The binder, a nanobody, covers a β-strand and its neighbouring loops, and touches nearby helical residues, on a cysteine-rich secretory protein family protein from Terriglobus. All structures and binding effects described here come from computation rather than measurement.

Target sequence: MSWRVRTVLLWMFVMLCRVATAQHTVAEQYLFQAINEERAAAGLQAVTWNPTLTHAAQDHALRMRSAQAISHQFQGEPGLAERAAASGSRFSRVAENVATSSSILEMHTALMNSPRHRDNILDPEVNSIGISVVVSGRQMWGVEDFARDVQPLSYLQQETQVAQLVSAAGASSVAPSEAARATCRQSSGYAGDRPAFVMRFTSTNLNHLPPQLTSRIAQGGFSSAAVGACDMKTKSSFATYNIAVVLYP

Starting nanobody sequence: QVQLVESGGGLVQPGGSLRLSCAASGFTFSDATMTWVRQAPGKGPEWIADIYADGSTDRDDSTKGRFTISRDNAKNTLYLQMTSLKPEDTALYYCTADIRLYHGEDIQMWYRGPGTQVTVSS

Here is the predicted structure of the unmutated complex.
């Protein structure tokens, strides 16, 4: 009887120790809420947490604490865009604030009173944030990394979204194709069957078509369409979608 | 409406000459990169030459010296002057337009014409 009671108490102890902790410190949550309050007061959309950007911010905050100095880049360290990309973030825009203070309230106030830091906080083109605040004694070391996220989509997901937009614009018989993917990889011309028209474009979101494509679809003179996604033609830390749309006679 | 209409093809004897024309409408011709391409039956398309908005050209080595690309921006017309024609030049010849918009290459629109047949035979 005593052995069974000890075993139950041990398992209850293990279950109580599994209570989830917050992913962000109180200081980090303060900065996040303060930033979104400033953005709301300026009529801007709120930024959302980006976990991979937070990991990049934490790595840099630890370097600032170790150096006992603020910097956007230490000797031997990659630049912001490379650090953010290496953490798995996909973005078309990235910016950083760094600060040190003994008060998180004073840290935020100082950043808002600095024109260049305030510009990053109030940038209408960013939609995500990573924040890290690390502590050494009474001193806080803060990093705020802002980005415009580019959603990670497979080629088929990109092609399906664009095909829906092309169909909604008035095209019939719209589908992803390997010929359109090959066309996307070419700087001009086409692969496969003879087209009437090809558009290649870049975009950071697939919620709309270029107006020139919508106009061309409305003109008619084709019977089917294909969509192909491909990789960016040049290496970069920044991401975009690269799309070809092919209209067939 | 963008249109490209080729003309000037036909039957010609080996060693002969032809001048192909591509009449363009529906876009700012002077801003476009224009291209001549040929395609023989059962073969893939073969690039011949480009002419850029600034008038500079690139040409395929295999027809260099025999074929000359030119443009007349006042007439919205692209030309291909062909000389010393050979039976292996027999193909459908078509023009293309490459129209690029905004800061570099964010949008590229590509058009081709229906083509004009060139037949080199004795």
């Amino acid at each position: 009887m005593s052995w069974r009671v000890r075993t139950v108490l041990l398992w209850m102890f293990v279950m109580l120790c599994r209570v989830a902790t917050a992913q962000h410190t109180v200081a980090e949550q303060y900065l996040f809420q303060a930033i979104n309050e400033e953005r709301a007061a300026a009529g801007l959309q709120a930024v959302t947490w980006n976990p991979t950007l937070t990991h990049a911010a934490q790595d840099h905050a630890l370097r600032m604490r170790s150096a006992q100095a603020i910097s956007h880049q230490f000797q031997g360290e990659p630049g912001l865009a490379e650090r953010a990309a290496a953490s798995g973030s996909r973005f078309s825009r990235v910016a950083e604030n760094v600060a040190t203070s003994s008060s998180i309230l004073e840290m935020h106030t100082a950043l808002m009173n600095s024109p260049r830091h305030r510009d990053n906080i109030l940038d209408p083109e960013v939609n995500s944030i990573g924040i890290s605040v690390v502590v050494s004694g009474r001193q806080m070391w803060g990093v705020e990394d802002f980005a415009r996220d580019v959603q990670p989509l497979s080629y088929l997901q990109q092609e399906t979204q664009v095909a829906q937009l092309v169909s909604a614009a008035g095209a019939s018989s719209v589908a992803p194709s390997e010929a359109a993917r090959a066309t996307c990889r070419q700087s001009s011309g086409y692969a496969g069957d003879r087209p009437a028209f090809v558009m290649r474009f870049t975009s950071t979101n697939l919620n709309h078509l270029p107006p020139q494509l919508t106009s061309r679809i409305a003109q008619g003179g084709f019977s089917s369409a294909a969509v192909g996604a491909c990789d960016m033609k040049t290496k970069s830390s920044f991401a975009t979608y690269n799309i070809a749309v092919v209209l067939y006679p | 409406q963008v249109q490209l209409v080729e003309s000037g093809g036909g039957l010609v004897q080996p060693g002969g000459s032809l001048r192909l024309s591509c009449a363009a409408s529906g876009f700012t011709f002077s801003d476009a990169t224009m291209t001549w391409v040929r395609q023989a039956p059962g073969k893939g398309p073969e690039w011949i030459a480009d002419i850029y908005a600034d008038g500079s050209t690139d040409r395929d080595d295999s027809t260099k010296g025999r074929f000359t690309i030119s443009r007349d921006n006042a007439k919205n017309t692209l030309y291909l002057q062909m000389t010393s024609l050979k039976p292996e030049d027999t193909a459908l010849y078509y023009c293309t337009a490459d129209i690029r918009l905004y800061h570099g290459e964010d949008i590229q629109m590509w058009y081709r014409g229906p083509g004009t047949q060139v037949t080199v035979s004795s």

Numbering is sequential along each chain, with no antibody scheme. In the binder's CDR3 loop, Asp106, Gln108 and Trp110 pair backbone to backbone with target Thr202, Arg200 and Val198. Between them, binder Ile107 and Met109 rest on a hydrophobic patch around target Met199.

The first variant combines Arg100Lys and Trp110Phe. Binder Arg100 hydrogen-bonds to the backbone of target Ser187, while Trp110 lies against target Gly189, Tyr190, Pro195 and Val198. Under these substitutions, predicted affinity drops sharply. No reliable bound structure emerges, and either change could be responsible, although both are chemically conservative.

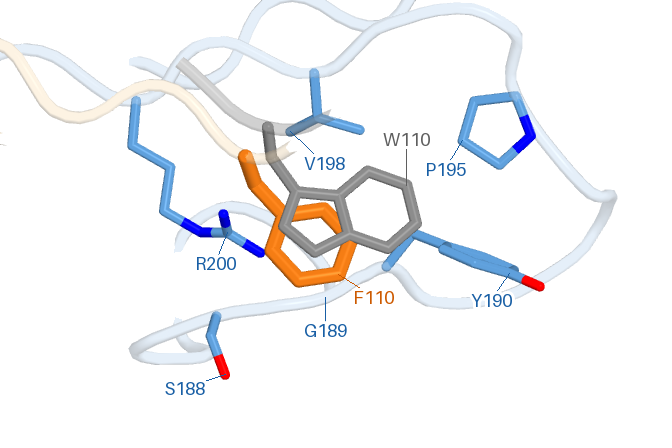
Trp110Phe near target Gly189, Tyr190 and Val198, with the old side chain gray, the new one orange and target residues blue. Each close-up shows one of several predicted models, with close polar atoms joined by dashes; the text follows the consensus of the predictions, so the two can differ.

Asp98Thr and Trp110Leu replace the same tryptophan and an aspartate that hydrogen-bonds to target Ser188. In this variant, modelled recognition of the target is essentially intact, and the starting design is retained. Thr98 makes no lasting contact, and binder Arg100 loses its hydrogen bond. Leu110 keeps the backbone pairing and touches target Gly189 and Val198. New bonds from binder Tyr94 to target Tyr190 and from binder Arg112 to the target Pro195 backbone may compensate.

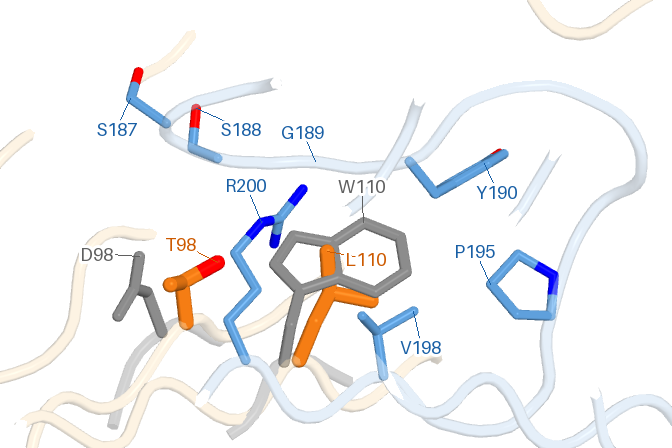
Trp110Leu and Asp98Thr near target Ser188, Gly189 and Val198.

Met109Val is paired with Trp110Phe. Next to the tryptophan, binder Met109 contacts target Phe197, Met199 and Gln212. The pair is expected to leave the nanobody far less able to bind. The complex cannot be modelled with confidence. Short, branched valine may not reach across the patch, but its effect is not isolated.

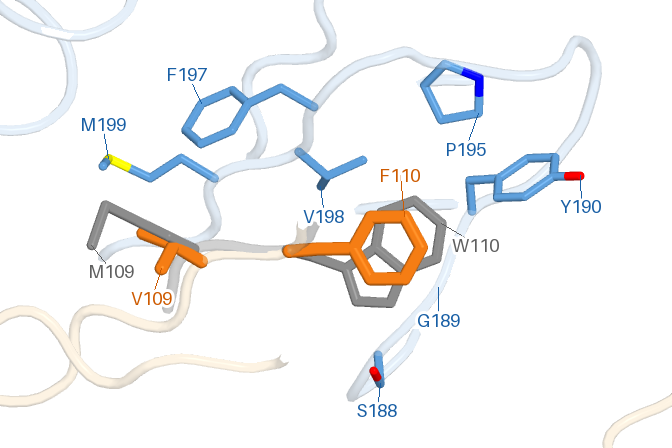
Trp110Phe and Met109Val, overlaid on the earlier pose, near target Phe197, Val198 and Met199.

Ile107Leu and Gln108Tyr alter the middle of the paired strand, where Ile107 touches target Met199 and Pro210, and Gln108 lies along and hydrogen-bonds to target Arg200. Together they are predicted to be highly detrimental to binding. No dependable pose results, possibly because tyrosine cannot reproduce glutamine's polar contact.

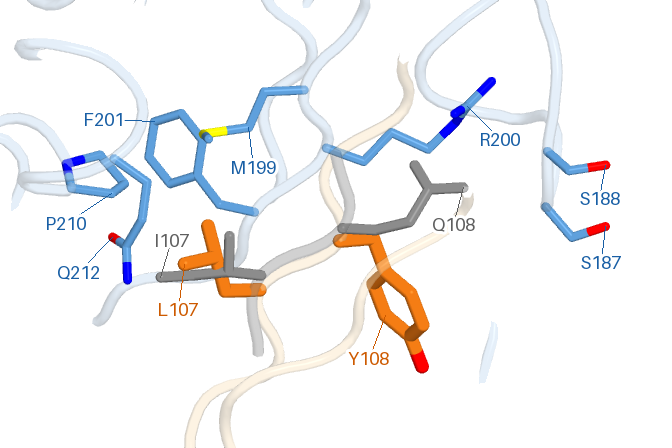
Ile107Leu and Gln108Tyr near target Met199, Arg200 and Pro210.

Leu101Gly and Met109Leu change two binder residues that both touch target Gln212. This variant is computed to be a much weaker binder than the best design so far. Its placement is uncertain. Glycine removes a side chain and leucine adds a branch, and either could disturb the packing.

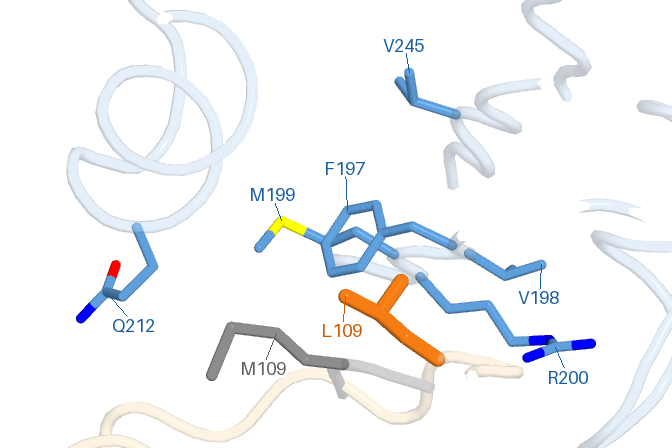
Met109Leu, overlaid on the earlier pose, near target Phe197, Met199 and Gln212.

Met109Phe and Trp110Thr replace the side chains covering target Phe197 and Val198, respectively. Under these substitutions, predicted binding is far worse. No convincing complex forms. A rigid ring may crowd the methionine's site while threonine covers too little surface, though the effects cannot be separated.

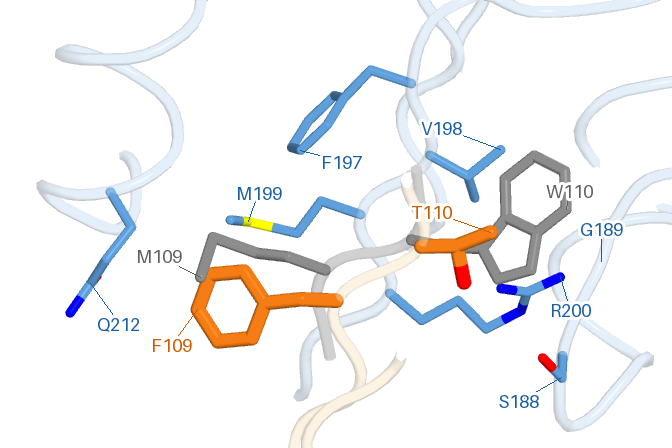
Trp110Thr and Met109Phe, overlaid on the earlier pose, near target Phe197, Val198 and Met199.

Leu101His changes only the leucine resting against target Gln212. Computed affinity falls steeply, and the binder finds no well-defined position. A polar ring appears to be a poor replacement for an aliphatic side chain here.

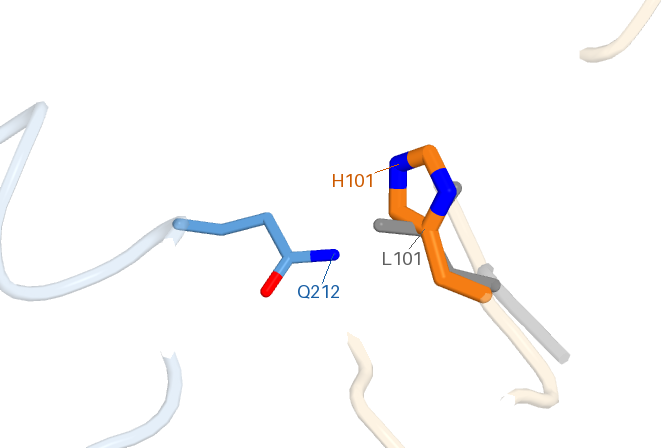
Leu101His beside target Gln212.

Arg100Asn replaces the arginine that reaches the backbone of target Ser187. In this variant, predicted recognition is much poorer, with no trustworthy bound arrangement. The Asp98Thr and Trp110Leu variant loses that hydrogen bond at no net cost, so arginine's length or charge may also support the loop itself.

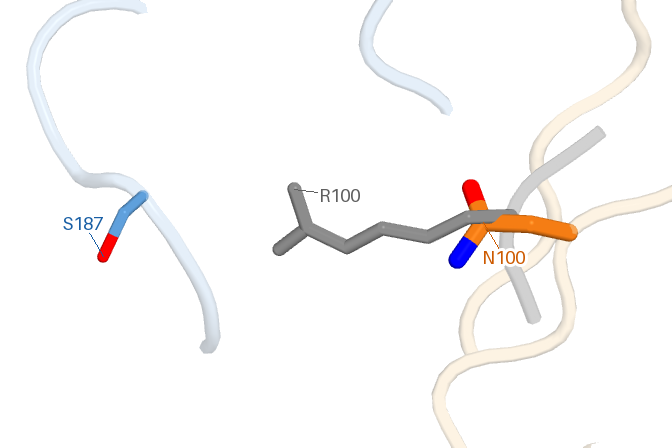
Arg100Asn, overlaid on the earlier pose, beside target Ser187.

Tyr102Lys comes with Asp106Tyr. Binder Tyr102 has no stable target contact, and Asp106 meets target Thr202 through its backbone. The pair is expected to leave the nanobody better able to bind, and this becomes the best design so far. Lys102 also lacks a stable contact, while Tyr106 keeps the pairing and adds a further backbone hydrogen bond to Thr202. Binder Glu105 gains a bond to the target Thr204 backbone. Tyrosine suits β-strands better than aspartate does, which may steady this end of the pairing.

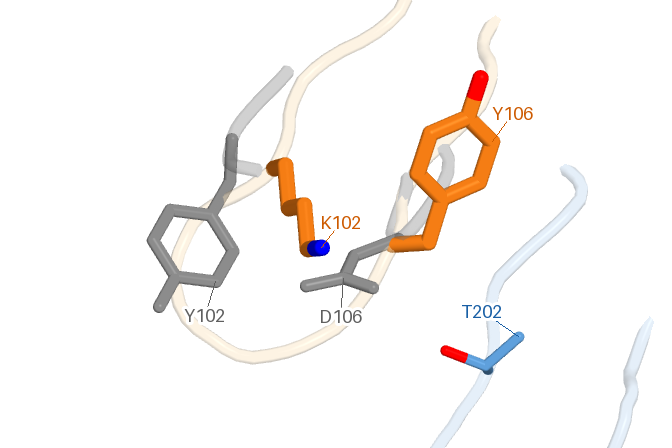
Asp106Tyr and Tyr102Lys with target Thr202.

On this new background, Met109Leu alone alters the contact with target Phe197, Met199 and Gln212. It is predicted to be severely detrimental to binding, and no reliable pose remains. Since leucine is also hydrophobic, the site probably depends on methionine's flexible, unbranched shape, consistent with the valine and phenylalanine variants.

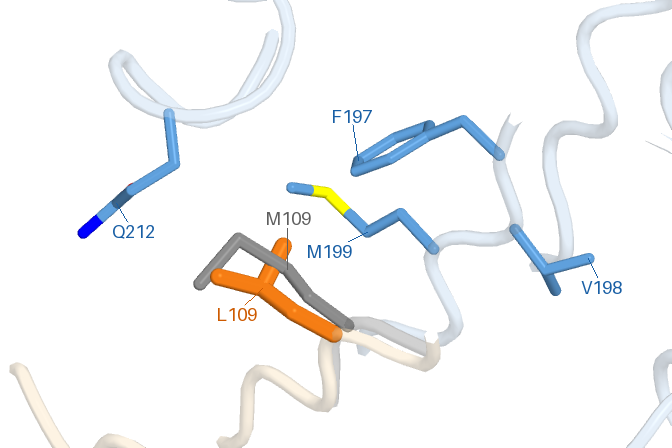
Met109Leu near target Phe197, Met199 and Gln212.

Ile107Phe replaces the isoleucine lying on target Met199 and Pro210. The variant is modelled as a much weaker binder than the best design so far. Its bound structure is unresolved, plausibly because the ring is too bulky to let the strands pair.

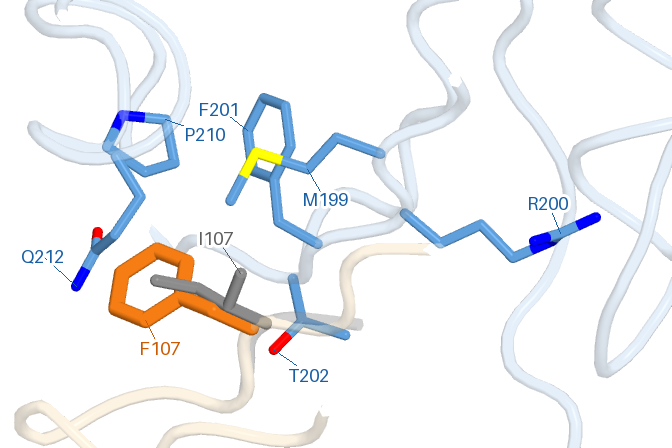
Ile107Phe near target Met199, Phe201 and Pro210.

Ala53Asn and Ser56Pro fall in the binder's CDR2, where neither original residue holds a target contact. Under these substitutions, predicted binding is far better, and both are carried forward. Neither new residue engages the target, but the binder's framework does: Pro45 meets target Tyr190, and Tyr94 hydrogen-bonds to Tyr190 and leans on target Arg194. The effect seems indirect, and the contacts do not reveal how it arises.

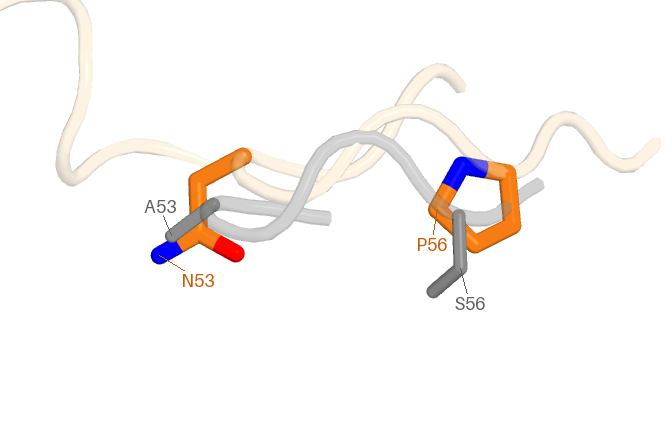
Ala53Asn and Ser56Pro, with no target residue close enough to draw.

Leu101Met and Ile107Leu exchange the hydrophobic residues at target Gln212 and at target Met199 and Pro210, respectively. Predicted affinity goes down. Both new side chains keep those partners, and Leu107 also reaches Gln212, but the contacts of binder Pro45 and Tyr94 disappear. Altered packing may tilt the framework away from the target.

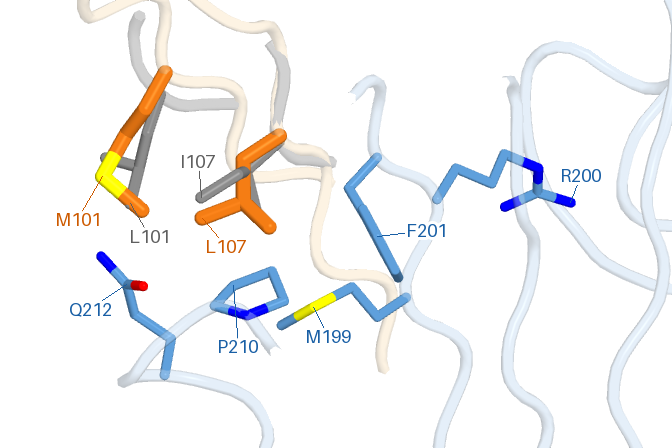
Ile107Leu and Leu101Met near target Met199, Pro210 and Gln212.

Pro56Ser and Lys102Tyr restore two starting residues at binder positions without lasting target contacts. Modelled recognition is about the same, so the best design so far keeps Pro56 and Lys102. Only the contact between binder Pro45 and target Tyr190 is lost. This suggests that Asn53 and Tyr106 account for most of the gains of their respective pairs.

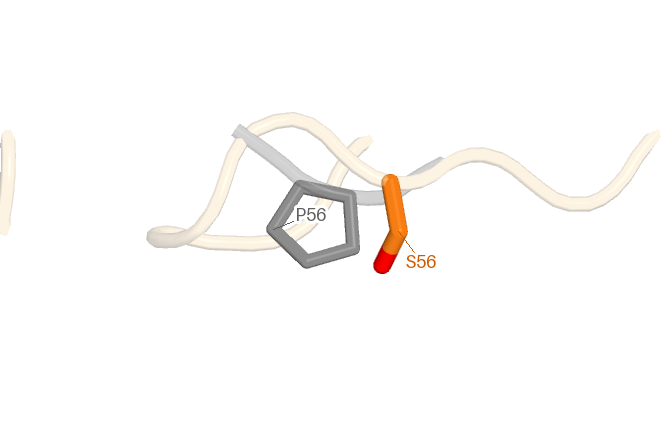
Pro56Ser, with no target residue close enough to draw.

Arg100Thr and Glu105Thr remove two binder charges. Arg100 bonds to the target Ser187 backbone, while Glu105 lies against target Thr202 and Ser203 and bonds to the Thr204 backbone. The variant is expected to be far less able to bind. Thr100 holds no contact, and Thr105 only grazes Thr202. Binder Gln39 loses a bond to target Arg194, and binder Pro45 and Tyr94 lose their contacts with target Tyr190. New hydrogen bonds from binder Gln108, Trp110 and Arg112 apparently cannot offset the shorter reach of the threonines.

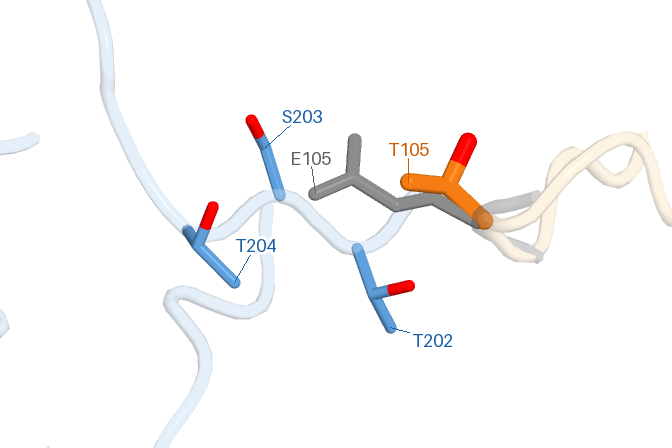
Glu105Thr near target Thr202, Ser203 and Thr204.

Tyr106Arg changes the binder residue whose backbone pairs with target Thr202. It is predicted to be beneficial for binding and is kept. Arg106 makes the same hydrogen bonds as tyrosine, so the contacts do not explain the gain.

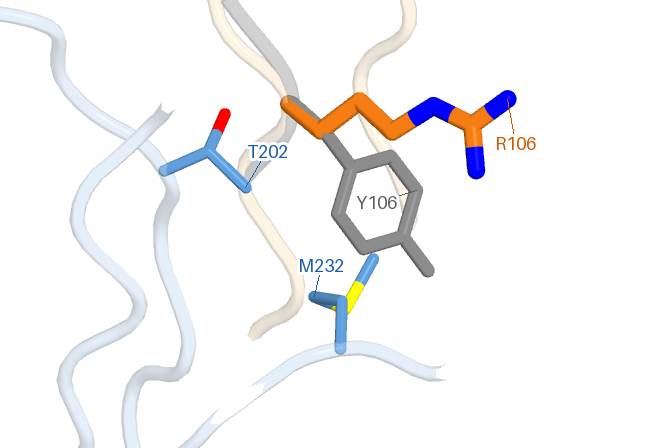
Tyr106Arg near target Thr202 and Met232.

The best design overall carries Ala53Asn, Ser56Pro, Tyr102Lys and Asp106Arg. It is predicted to bind far better than the starting nanobody, through a confidently modelled interface.

Final sequence: QVQLVESGGGLVQPGGSLRLSCAASGFTFSDATMTWVRQAPGKGPEWIADIYNDGPTDRDDSTKGRFTISRDNAKNTLYLQMTSLKPEDTALYYCTADIRLKHGERIQMWYRGPGTQVTVSS

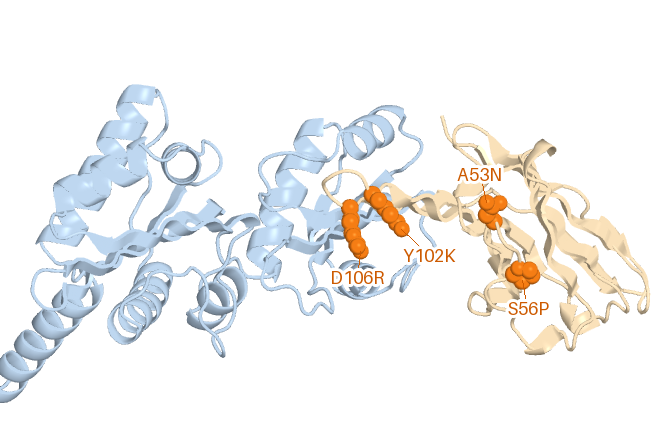
The final complex, with the target pale blue, the binder pale orange and side chains that differ from the start as orange spheres.

Against this target, the predictions favor a CDR3 strand that pairs through binder positions 106, 108 and 110 with target Thr202, Arg200 and Val198. They favor a flexible methionine at 109 and a compact isoleucine at 107 over the hydrophobic patch, supported by an aliphatic leucine at 101 and a long, charged arginine at 100. Polar Glu105 and Gln108 and bulky Trp110 appear worth keeping, although that evidence comes from paired substitutions and leucine is tolerated at 110 in one pair. Predicted gains come from arginine at 106 and probably asparagine at 53, the latter accompanied by framework contacts with target Tyr190 and Arg194. The clearest things to avoid are a branched side chain at 109, rings at 101 or 107, and a short side chain at 100.